# Side-chain choices for an antibody Fv against the EHMT1 SET domain

How does an antibody hold a surface that mixes exposed backbone, charged side chains and aromatic rings? This site on the SET domain of mouse histone-lysine N-methyltransferase EHMT1 has all three. Covering nonpolar surface is generally favorable, but polar groups that lose their water need new partners.

Target sequence: ARLQLYRTQDMGWGVRSLQDIPLGTFVCEYVGELISDSEADVREEDSYLFDLDNKDGEVYCIDARFYGNVSRFINHHCEPNLVPVRVFMSHQDLRFPRIAFFSTRLIQAGEQLGFDYG

Starting Fv: VH: EVQLVESGGGLVQPGGSLRLSCAASGFTFSGYDMNWVRQAPGKGLEWVGEINIPVTTGTTHYAESVKGRFTISRDDSKNSLYLQMNSLKTEDTAVYYCARTAYDDSDEVDIYTGIDPWGQGTTVTVSS VL: DIVMTQTPLSLSVTPGQPASISCKSSQSLVYGGLIGPLNWVLQKPGQSPQRLIYEASKRDSGVPDRFSGSGSGTDFTLKISRVEAEDVGVYYCMQILSPITFGQGTKLEIK

Predicted structure:
């Protein structure tokens, strides 16, 4: 396994790498339930929402609260080592990209993964 | 075979200090977070604290009952875990176990699942 | 801290009969889709603790299949379908969602 879910300093949970990860490497996908922006606005918990703001018109979100992978545990980091990138599948509606995390620098084994909000 | 062997226990007066050690073998020590758990005589189990792997040096978590008095450290070159206990109280009397953080590695992502295995323990008695 | 409450605290069982131990948490242990951050640990007389069950229902290697764990949220159960003499000891439930806390323990004895 390349990634590990573990307990962090602040008694929360975080994700760290188990191996060195070169710059520009695909790390993982932000997986969750695809919902409309209006549905996201009414949900009680928004800690796991990721906005998909790639086109005019109705904006969609990925809510990883109930249907997600380890990526929902990746914390905010002051000096991030991941960047989210929109990925469009060949048969996919352009309103519904997938979100892939790529490394922004060499990530050393054991280092916590993080990305900048937004 | 994974082995964890605690040592350094003994009799100490209230207010005193004691340093426990845990020697690890049979696994890549630097890849695992480590824990201390204690058990007062005739009582249940109480988690004391944990320390993360070396890349997060200084990353420790403690139970409120020991925070500020106990310090966990590790020396991965010696496959050793330590517990420095200061300002000891009679209620710190217990058998102290070191234990390895466990992961479910059946998928591409390891998932923290608890602590296993445990060492055999070392006894600390705080009494005047 | 999450309080873990075990019932019963003591259990005396005739060999070959089933046993059931309940563990309740003070708050839900459902966390981001993770299956039960809940362990069951056995401490046999004179021995150090050993883990039996992780993720609420998964047996560790070498644990007999007469042990089964179940439950989610706040209510968890450990069952032993047919108790044997080697099963004596103290059983603890343990949560790992927040700072680790244990139940009070359930002492299992042979009647």
């Amino acid at each position: 396994a390349r990634l590990q879910l573990y307990r962090t300093q602040d008694m929360g949970w975080g994700v760290r790498s188990l191996q060195d990860i070169p710059l520009g490497t695909f790390v993982c996908e932000y997986v969750g339930e695809l919902i409309s922006d209006s549905e996201a606005d009414v949900r009680e918990e928004d800690s796991y929402l990721f906005d998909l703001d790639n086109k005019d018109g109705e904006v969609y979100c990925i809510d990883a609260r109930f249907y997600g992978n380890v990526s929902r545990f990746i914390n905010h980091h002051c000096e991030p080592n991941l960047v989210p990138v929109r990925v469009f599948m060949s048969h996919q509606d352009l309103r519904f990209p997938r979100i892939a995390f790529f490394s922004t620098r060499l990530i050393q084994a054991g280092e916590q993964l993080g990305f900048d909000y937004g | 075979e994974v082995q964890l062997v605690e040592s350094g226990g003994g009799l100490v007066q209230p207010g005193g200090s004691l340093r426990l050690s845990c020697a690890a073998s049979g696994f890549t020590f630097s890849g695992y977070d480590m824990n201390w758990v204690r058990q007062a005589p005739g009582k249940g189990l109480e988690w004391v604290g944990e320390i993360n792997i070396p890349v997060t040096t200084g990353t420790t978590h403690y139970a409120e009952s020991v925070k500020g008095r106990f310090t966990i450290s590790r020396d991965d070159s010696k496959n050793s875990l330590y517990l420095q206990m200061n300002s000891l109280k009679t209620e710190d009397t217990a058998v102290y176990y070191c234990a390895r953080t466990a992961y479910d590695d059946s998928d591409e992502v390891d998932i923290y699942t608890g602590i296993d295995p445990w060492g055999q323990g070392t006894t600390v008695t705080v009494s005047s | 801290d999450i309080v873990m409450t075990q019932t019963p605290l003591s259990l005396s069982v005739t060999p070959g009969q089933p046993a059931s131990i309940s563990c309740k948490s003070s708050q839900s242990l459902v966390y981001g889709g993770l299956i039960g951050p809940l362990n069951w640990v056995l401490q046999k007389p004179g021995q150090s603790p050993q883990r039996l069950i992780y993720e609420a229902s998964k047996r560790d290697s070498g644990v007999p299949d007469r042990f089964s764990g179940s439950g989610s949220g706040t209510d968890f159960t450990l069952k032993i379908s047919r108790v044997e003499a080697e099963d004596v000891g103290v059983y603890y439930c343990m949560q790992i969602l927040s700072p680790i806390t244990f139940g009070q323990g359930t002492k299992l004895e042979i009647k």

Numbering runs sequentially along each chain rather than following an antibody scheme. All structures and binding effects here come from computer modelling, not measurement. Each variant is compared with the baseline, the best design up to that point.

## 1. Light-chain P99→S

Predicted affinity following light-chain P99→S turns out higher. In CDR-L3, the proline rests against target M11, whereas the serine makes a backbone hydrogen bond to target R7. Elsewhere, heavy-chain D110 loses its hydrogen bond to target Q4.

Proline restricts backbone geometry, so the benefit may come from freeing the loop rather than from serine's hydroxyl. This variant becomes the baseline.

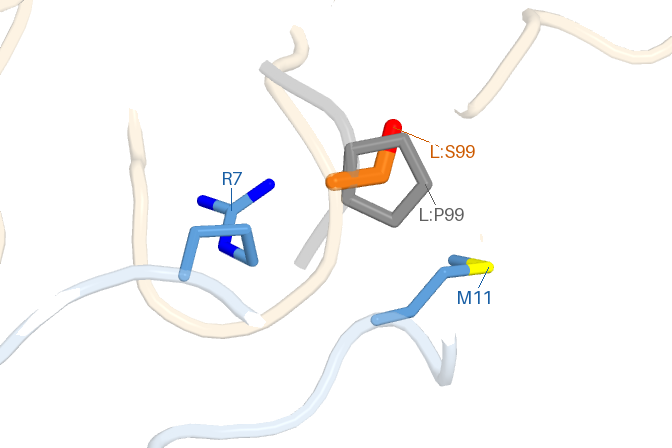
Light-chain P99→S beside target R7 and M11, with the old side chain in gray, the new one in orange and target residues in blue. Each close-up shows one of several predicted models, with close polar atoms joined by dashes; only those that persist from model to model count as bonds in the text.

## 2. Light-chain I96→W

Light-chain I96→W seems to hurt modelled binding. Either residue at this CDR-L3 position touches target W13 and hydrogen-bonds through its backbone to target R7.

The differences lie across the Fv. Heavy-chain Y112 loses its backbone pairing with target L5 and its packing against R7, and heavy-chain N52 loses its bond to the R7 backbone. New contacts from heavy-chain V55 and D110 apparently fail to compensate. The bulky indole probably disturbs the surrounding fit, and the baseline keeps isoleucine.

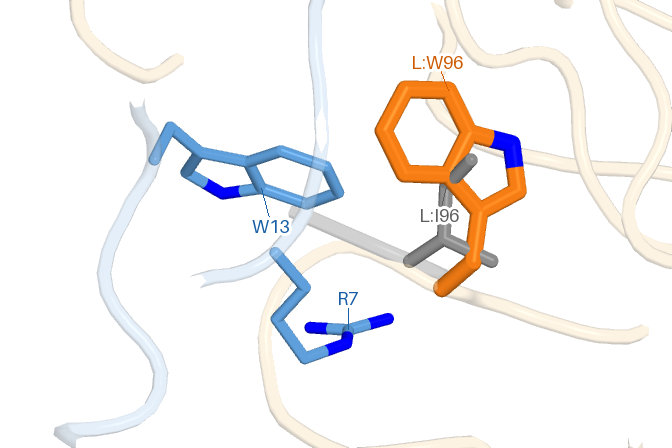
Light-chain I96→W with target R7 and W13.

## 3. Heavy-chain N52→T

Heavy-chain N52→T, when placed in the baseline, leaves predicted binding about where it was. This CDR-H2 asparagine hydrogen-bonds to the backbone of target R7, while the shorter threonine only grazes target R16. Nearby, heavy-chain T56 loses its contacts with target Y6, R16 and G110, and heavy-chain V55 gains one with target A109.

The lost bonds may be worth little more than bonds to water. Asparagine stays.

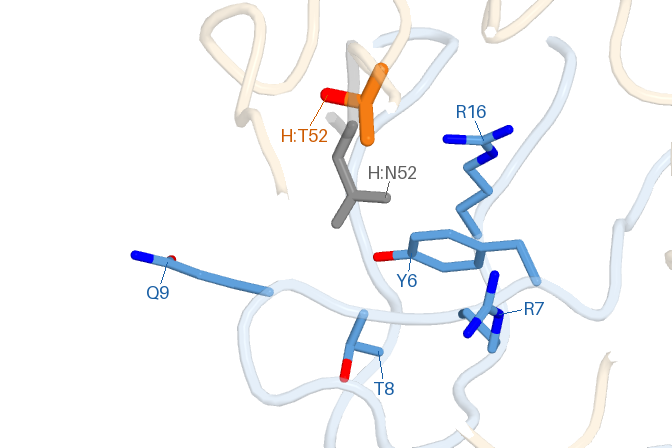
Heavy-chain N52→T among target Y6, R7, T8, Q9 and R16.

## 4. Heavy-chain T56→Y/D110→K/Y112→E

Here is what heavy-chain T56→Y/D110→K/Y112→E does to this binder: it lowers predicted affinity. In CDR-H2, Y56 leans on target G110 without threonine's hydrogen bonds. In CDR-H3, K110 preserves the backbone pairing with target L3 and L5. E112 forms a salt bridge with target R7 but gives up tyrosine's backbone bond to L5 and its packing against R7 and W13.

Heavy-chain D33 also loses its salt bridge to target R16, and heavy-chain N52 and I53 lose contacts. Removing the ring at position 112 is a plausible cost, but no substitution is isolated. None is kept.

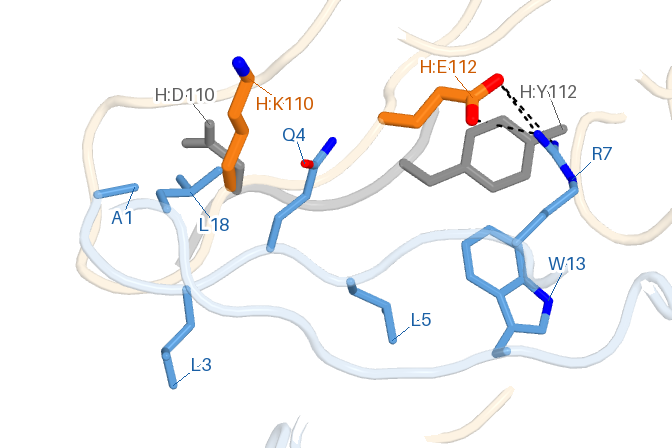
Heavy-chain D110→K/Y112→E with target residues including L3, Q4, L5, R7 and W13.

## 5. Light-chain G32→E

Computed affinity after light-chain G32→E is essentially unchanged. The CDR-L1 glycine only brushes target R65 and R72, while glutamate packs against target Y48 and forms a salt bridge with R65.

The expense of dehydrating the charges and ordering a flexible side chain may cancel the attraction. The baseline keeps glycine.

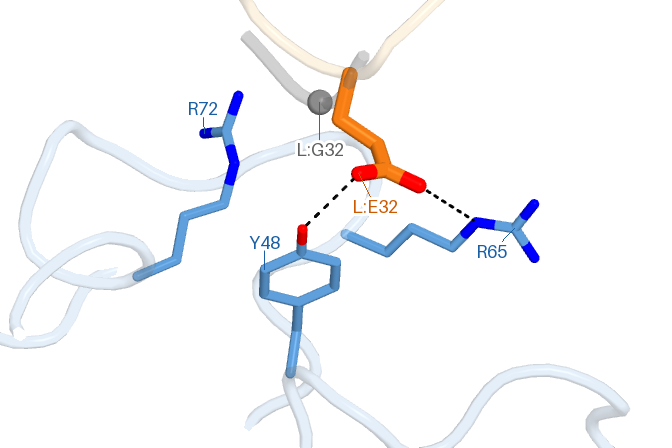
Light-chain G32→E with target Y48, R65 and R72.

## 6. Heavy-chain D107→S

Heavy-chain D107→S seems not to matter for predicted binding. This CDR-H3 aspartate has only marginal contact with target A1 and R2, and serine has similarly faint contact with A1. With so little interaction to lose, the charge appears dispensable. The baseline is unchanged.

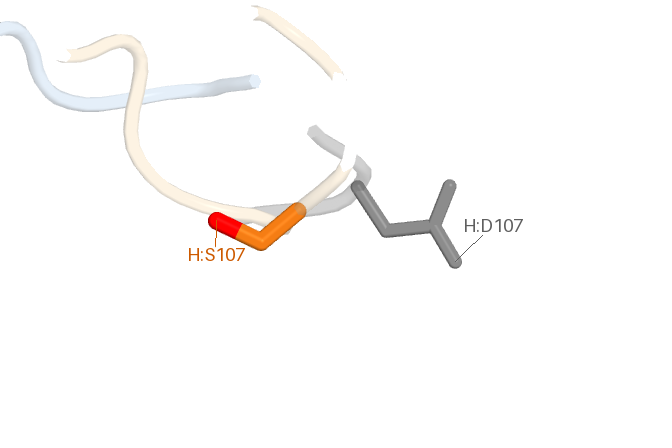
Heavy-chain D107→S, with no target residue near enough to draw.

## 7. Heavy-chain T56→V

Introducing heavy-chain T56→V leaves modelled binding at about the baseline level. Threonine touches target Y6 and hydrogen-bonds to target R16 and the G110 backbone. Valine, similar in shape but lacking the hydroxyl, makes no lasting contact, and heavy-chain N52 loses its bond to target R7.

As in variant 3, this part of the CDR-H2 network seems to contribute little overall. Valine is not carried forward.

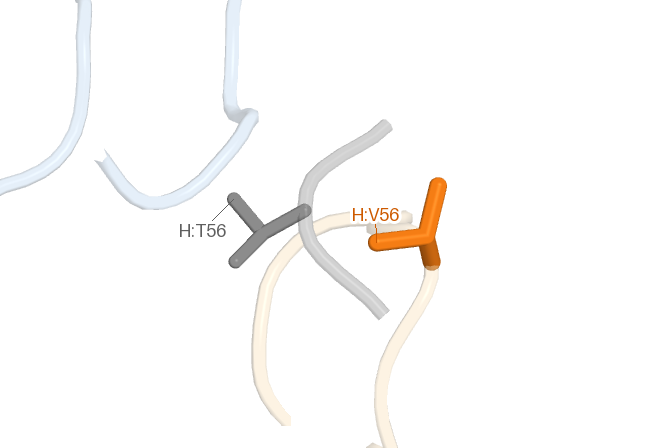
Heavy-chain T56→V, with the old binder overlaid on the new pose and no target residue close enough to show.

## 8. Heavy-chain Y103→F

Heavy-chain Y103→F keeps this binder's predicted affinity about the same. Removing the hydroxyl from this CDR-H3 residue removes a hydrogen bond to target R16, but the ring still lies against target Q4. That bond therefore appears to add little. Tyrosine remains.

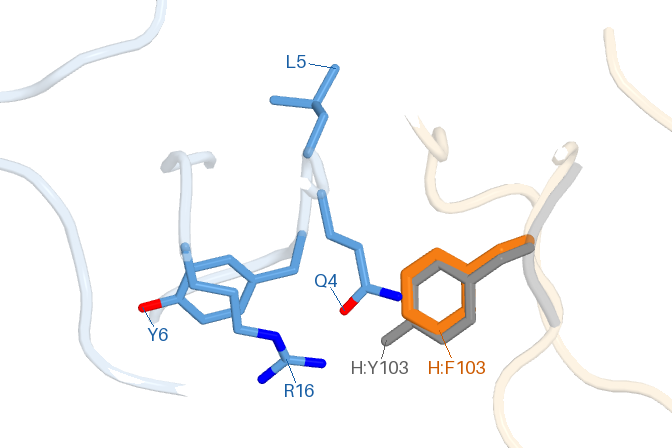
Heavy-chain Y103→F beside target Q4, L5, Y6 and R16.

## 9. Light-chain Y31→Q

Predicted affinity following light-chain Y31→Q turns out far lower. The CDR-L1 tyrosine nestles against target W13 and F73, whereas glutamine scarcely reaches target R72 and F73.

A flexible, polar amide is a poor replacement for a broad ring against aromatic partners, so lost packing probably explains the large drop. The baseline keeps tyrosine.

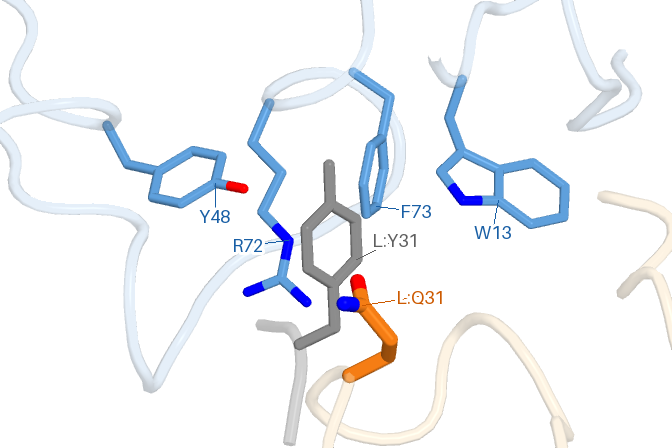
Light-chain Y31→Q with target W13, Y48, R72 and F73.

## 10. Heavy-chain Y112→F with light-chain Y31→F/L34→I

Heavy-chain Y112→F with light-chain Y31→F/L34→I appears to weaken computed binding. Heavy-chain F112 retains its packing and backbone pairing but loses the hydrogen bond to target R7. In light-chain CDR-L1, F31 still touches target W13 but not F73, and I34 exchanges target L5 and W13 for N69 and R72 while staying against F73. Heavy-chain T56 also loses contacts.

Each substitution looks conservative, yet together they seem to loosen the fit around the target's rings. Their separate effects are unknown, and all are set aside.

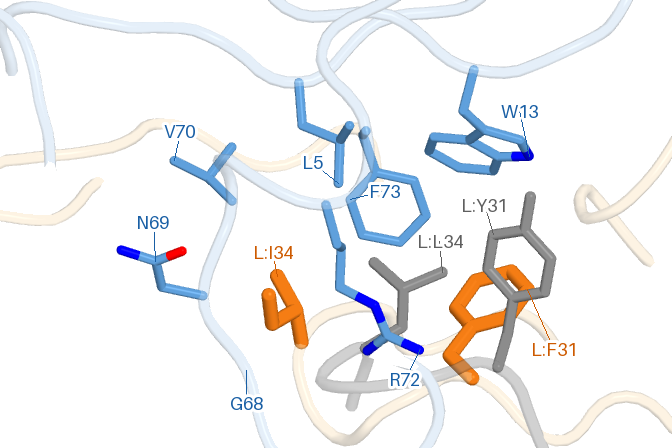
Light-chain Y31→F/L34→I with target residues including L5, W13, N69, R72 and F73.

## 11. Heavy-chain D110→S

Heavy-chain D110→S, when placed in the baseline, shifts predicted binding favorably. Serine keeps the backbone pairing with target L3 and L5 and adds a hydrogen bond to target Q4. Packing against target L18 is lost, as is the contact between heavy-chain V109 and target L3.

A small, neutral side chain may be cheaper to dehydrate beside this strand than a carboxylate. The Q4 bond alone is a doubtful explanation, since variant 1 improves while losing one. Serine joins the baseline.

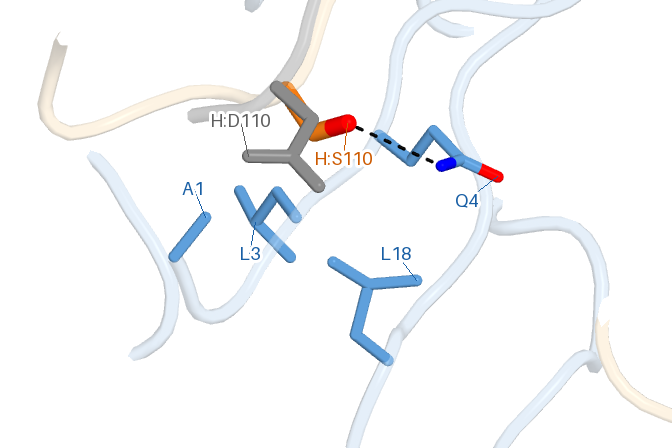
Heavy-chain D110→S with target A1, L3, Q4 and L18.

## 12. Heavy-chain T56→P with light-chain G32→K/S98→K

Here is the effect of heavy-chain T56→P with light-chain G32→K/S98→K: it raises predicted affinity. Where glycine only skims target R72, light-chain K32 hydrogen-bonds with it and packs against target Y48 and F73. Light-chain K98, like the serine before it, hardly meets the target. Heavy-chain P56 gives up threonine's contacts, while neighboring V55 gains packing against target E111.

Lysine's long hydrocarbon stem and terminal amine could suit a patch of rings and backbone carbonyls. That makes K32 a plausible contributor, although its effect is not isolated. All three substitutions enter the baseline.

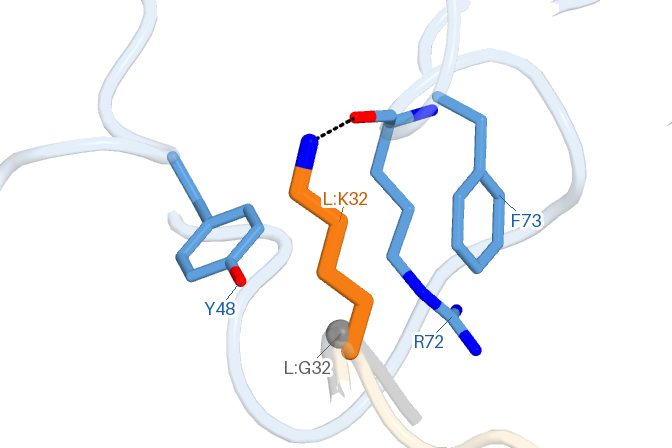
Light-chain G32→K with target Y48, R72 and F73.

## 13. Light-chain S99→A

Modelled affinity after light-chain S99→A comes out about the same. Position 99 loses its backbone hydrogen bond to target R7, but light-chain K98 gains one. This fits the idea that variant 1 benefits from removing proline more than from adding a hydroxyl. Serine stays.

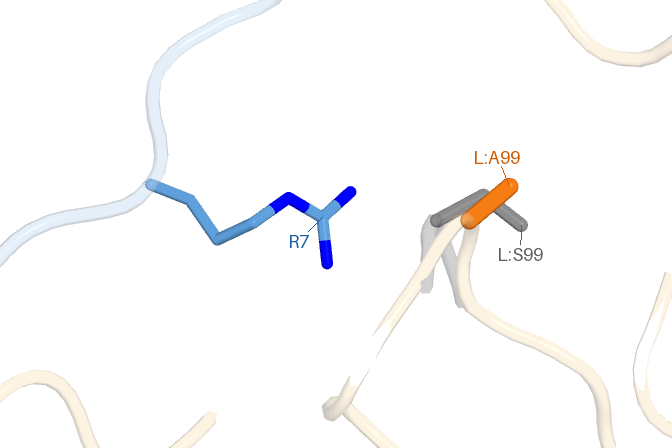
Light-chain S99→A beside target R7.

## 14. Heavy-chain E108→D

Heavy-chain E108→D seems to make no difference to predicted binding. Both acids sit at the fringe of the CDR-H3 interface, just brushing target A1 and R2, so shortening the side chain probably disturbs little. The baseline keeps glutamate.

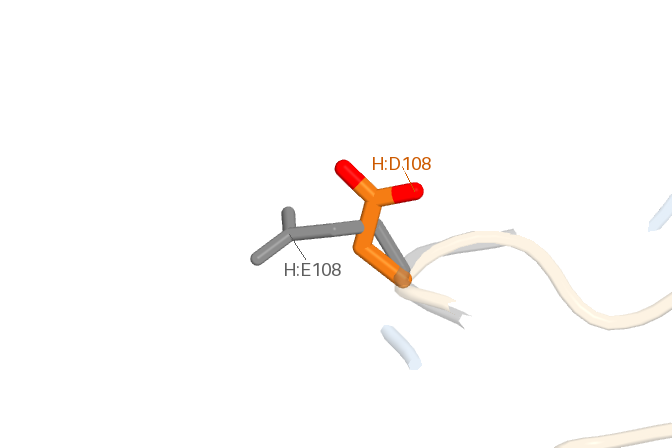
Heavy-chain E108→D, with no target residue within drawing range.

## What this target asks of a binder

The best design is variant 12, carrying heavy-chain T56→P/D110→S and light-chain G32→K/S98→K/P99→S. Its predicted binding is far better than that of the starting Fv, and its interface is modelled with confidence.

Final Fv: VH: EVQLVESGGGLVQPGGSLRLSCAASGFTFSGYDMNWVRQAPGKGLEWVGEINIPVPTGTTHYAESVKGRFTISRDDSKNSLYLQMNSLKTEDTAVYYCARTAYDDSDEVSIYTGIDPWGQGTTVTVSS VL: DIVMTQTPLSLSVTPGQPASISCKSSQSLVYKGLIGPLNWVLQKPGQSPQRLIYEASKRDSGVPDRFSGSGSGTDFTLKISRVEAEDVGVYYCMQILKSITFGQGTKLEIK

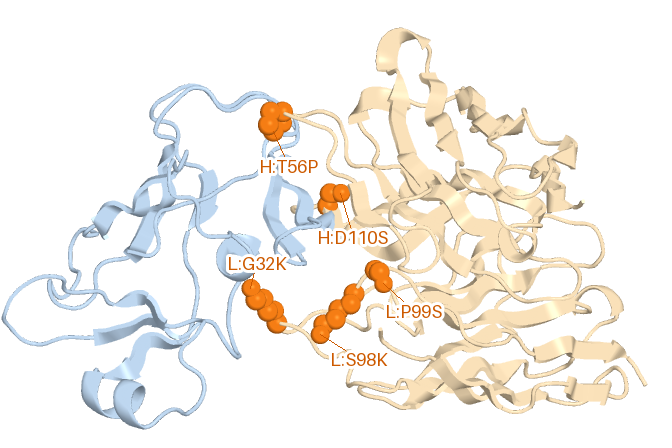
The final complex, with the target in pale blue, the binder in pale orange and side chains that differ from the start as orange spheres.

The predictions favor a nonpolar cover for target W13 and F73, with tyrosine at light-chain 31 supported by light-chain L34 and I96. They also favor a CDR-H3 backbone paired with target L3 and L5, with a small, neutral serine at heavy-chain 110 and a tyrosine at 112 lying against target R7 and W13. Light-chain 99 suits serine or alanine, and lysine at light-chain 32 is favored in the combination tested. Heavy-chain D33 retains its salt bridge to target R16, though its value is never tested alone.

Heavy-chain 52, 56, 103, 107 and 108 tolerate the modest single substitutions tried. The predictions argue against proline at light-chain 99, tryptophan at light-chain 96, the tested combinations that replace heavy-chain Y112 and, most strongly, exchanging the ring of light-chain Y31 for a polar amide.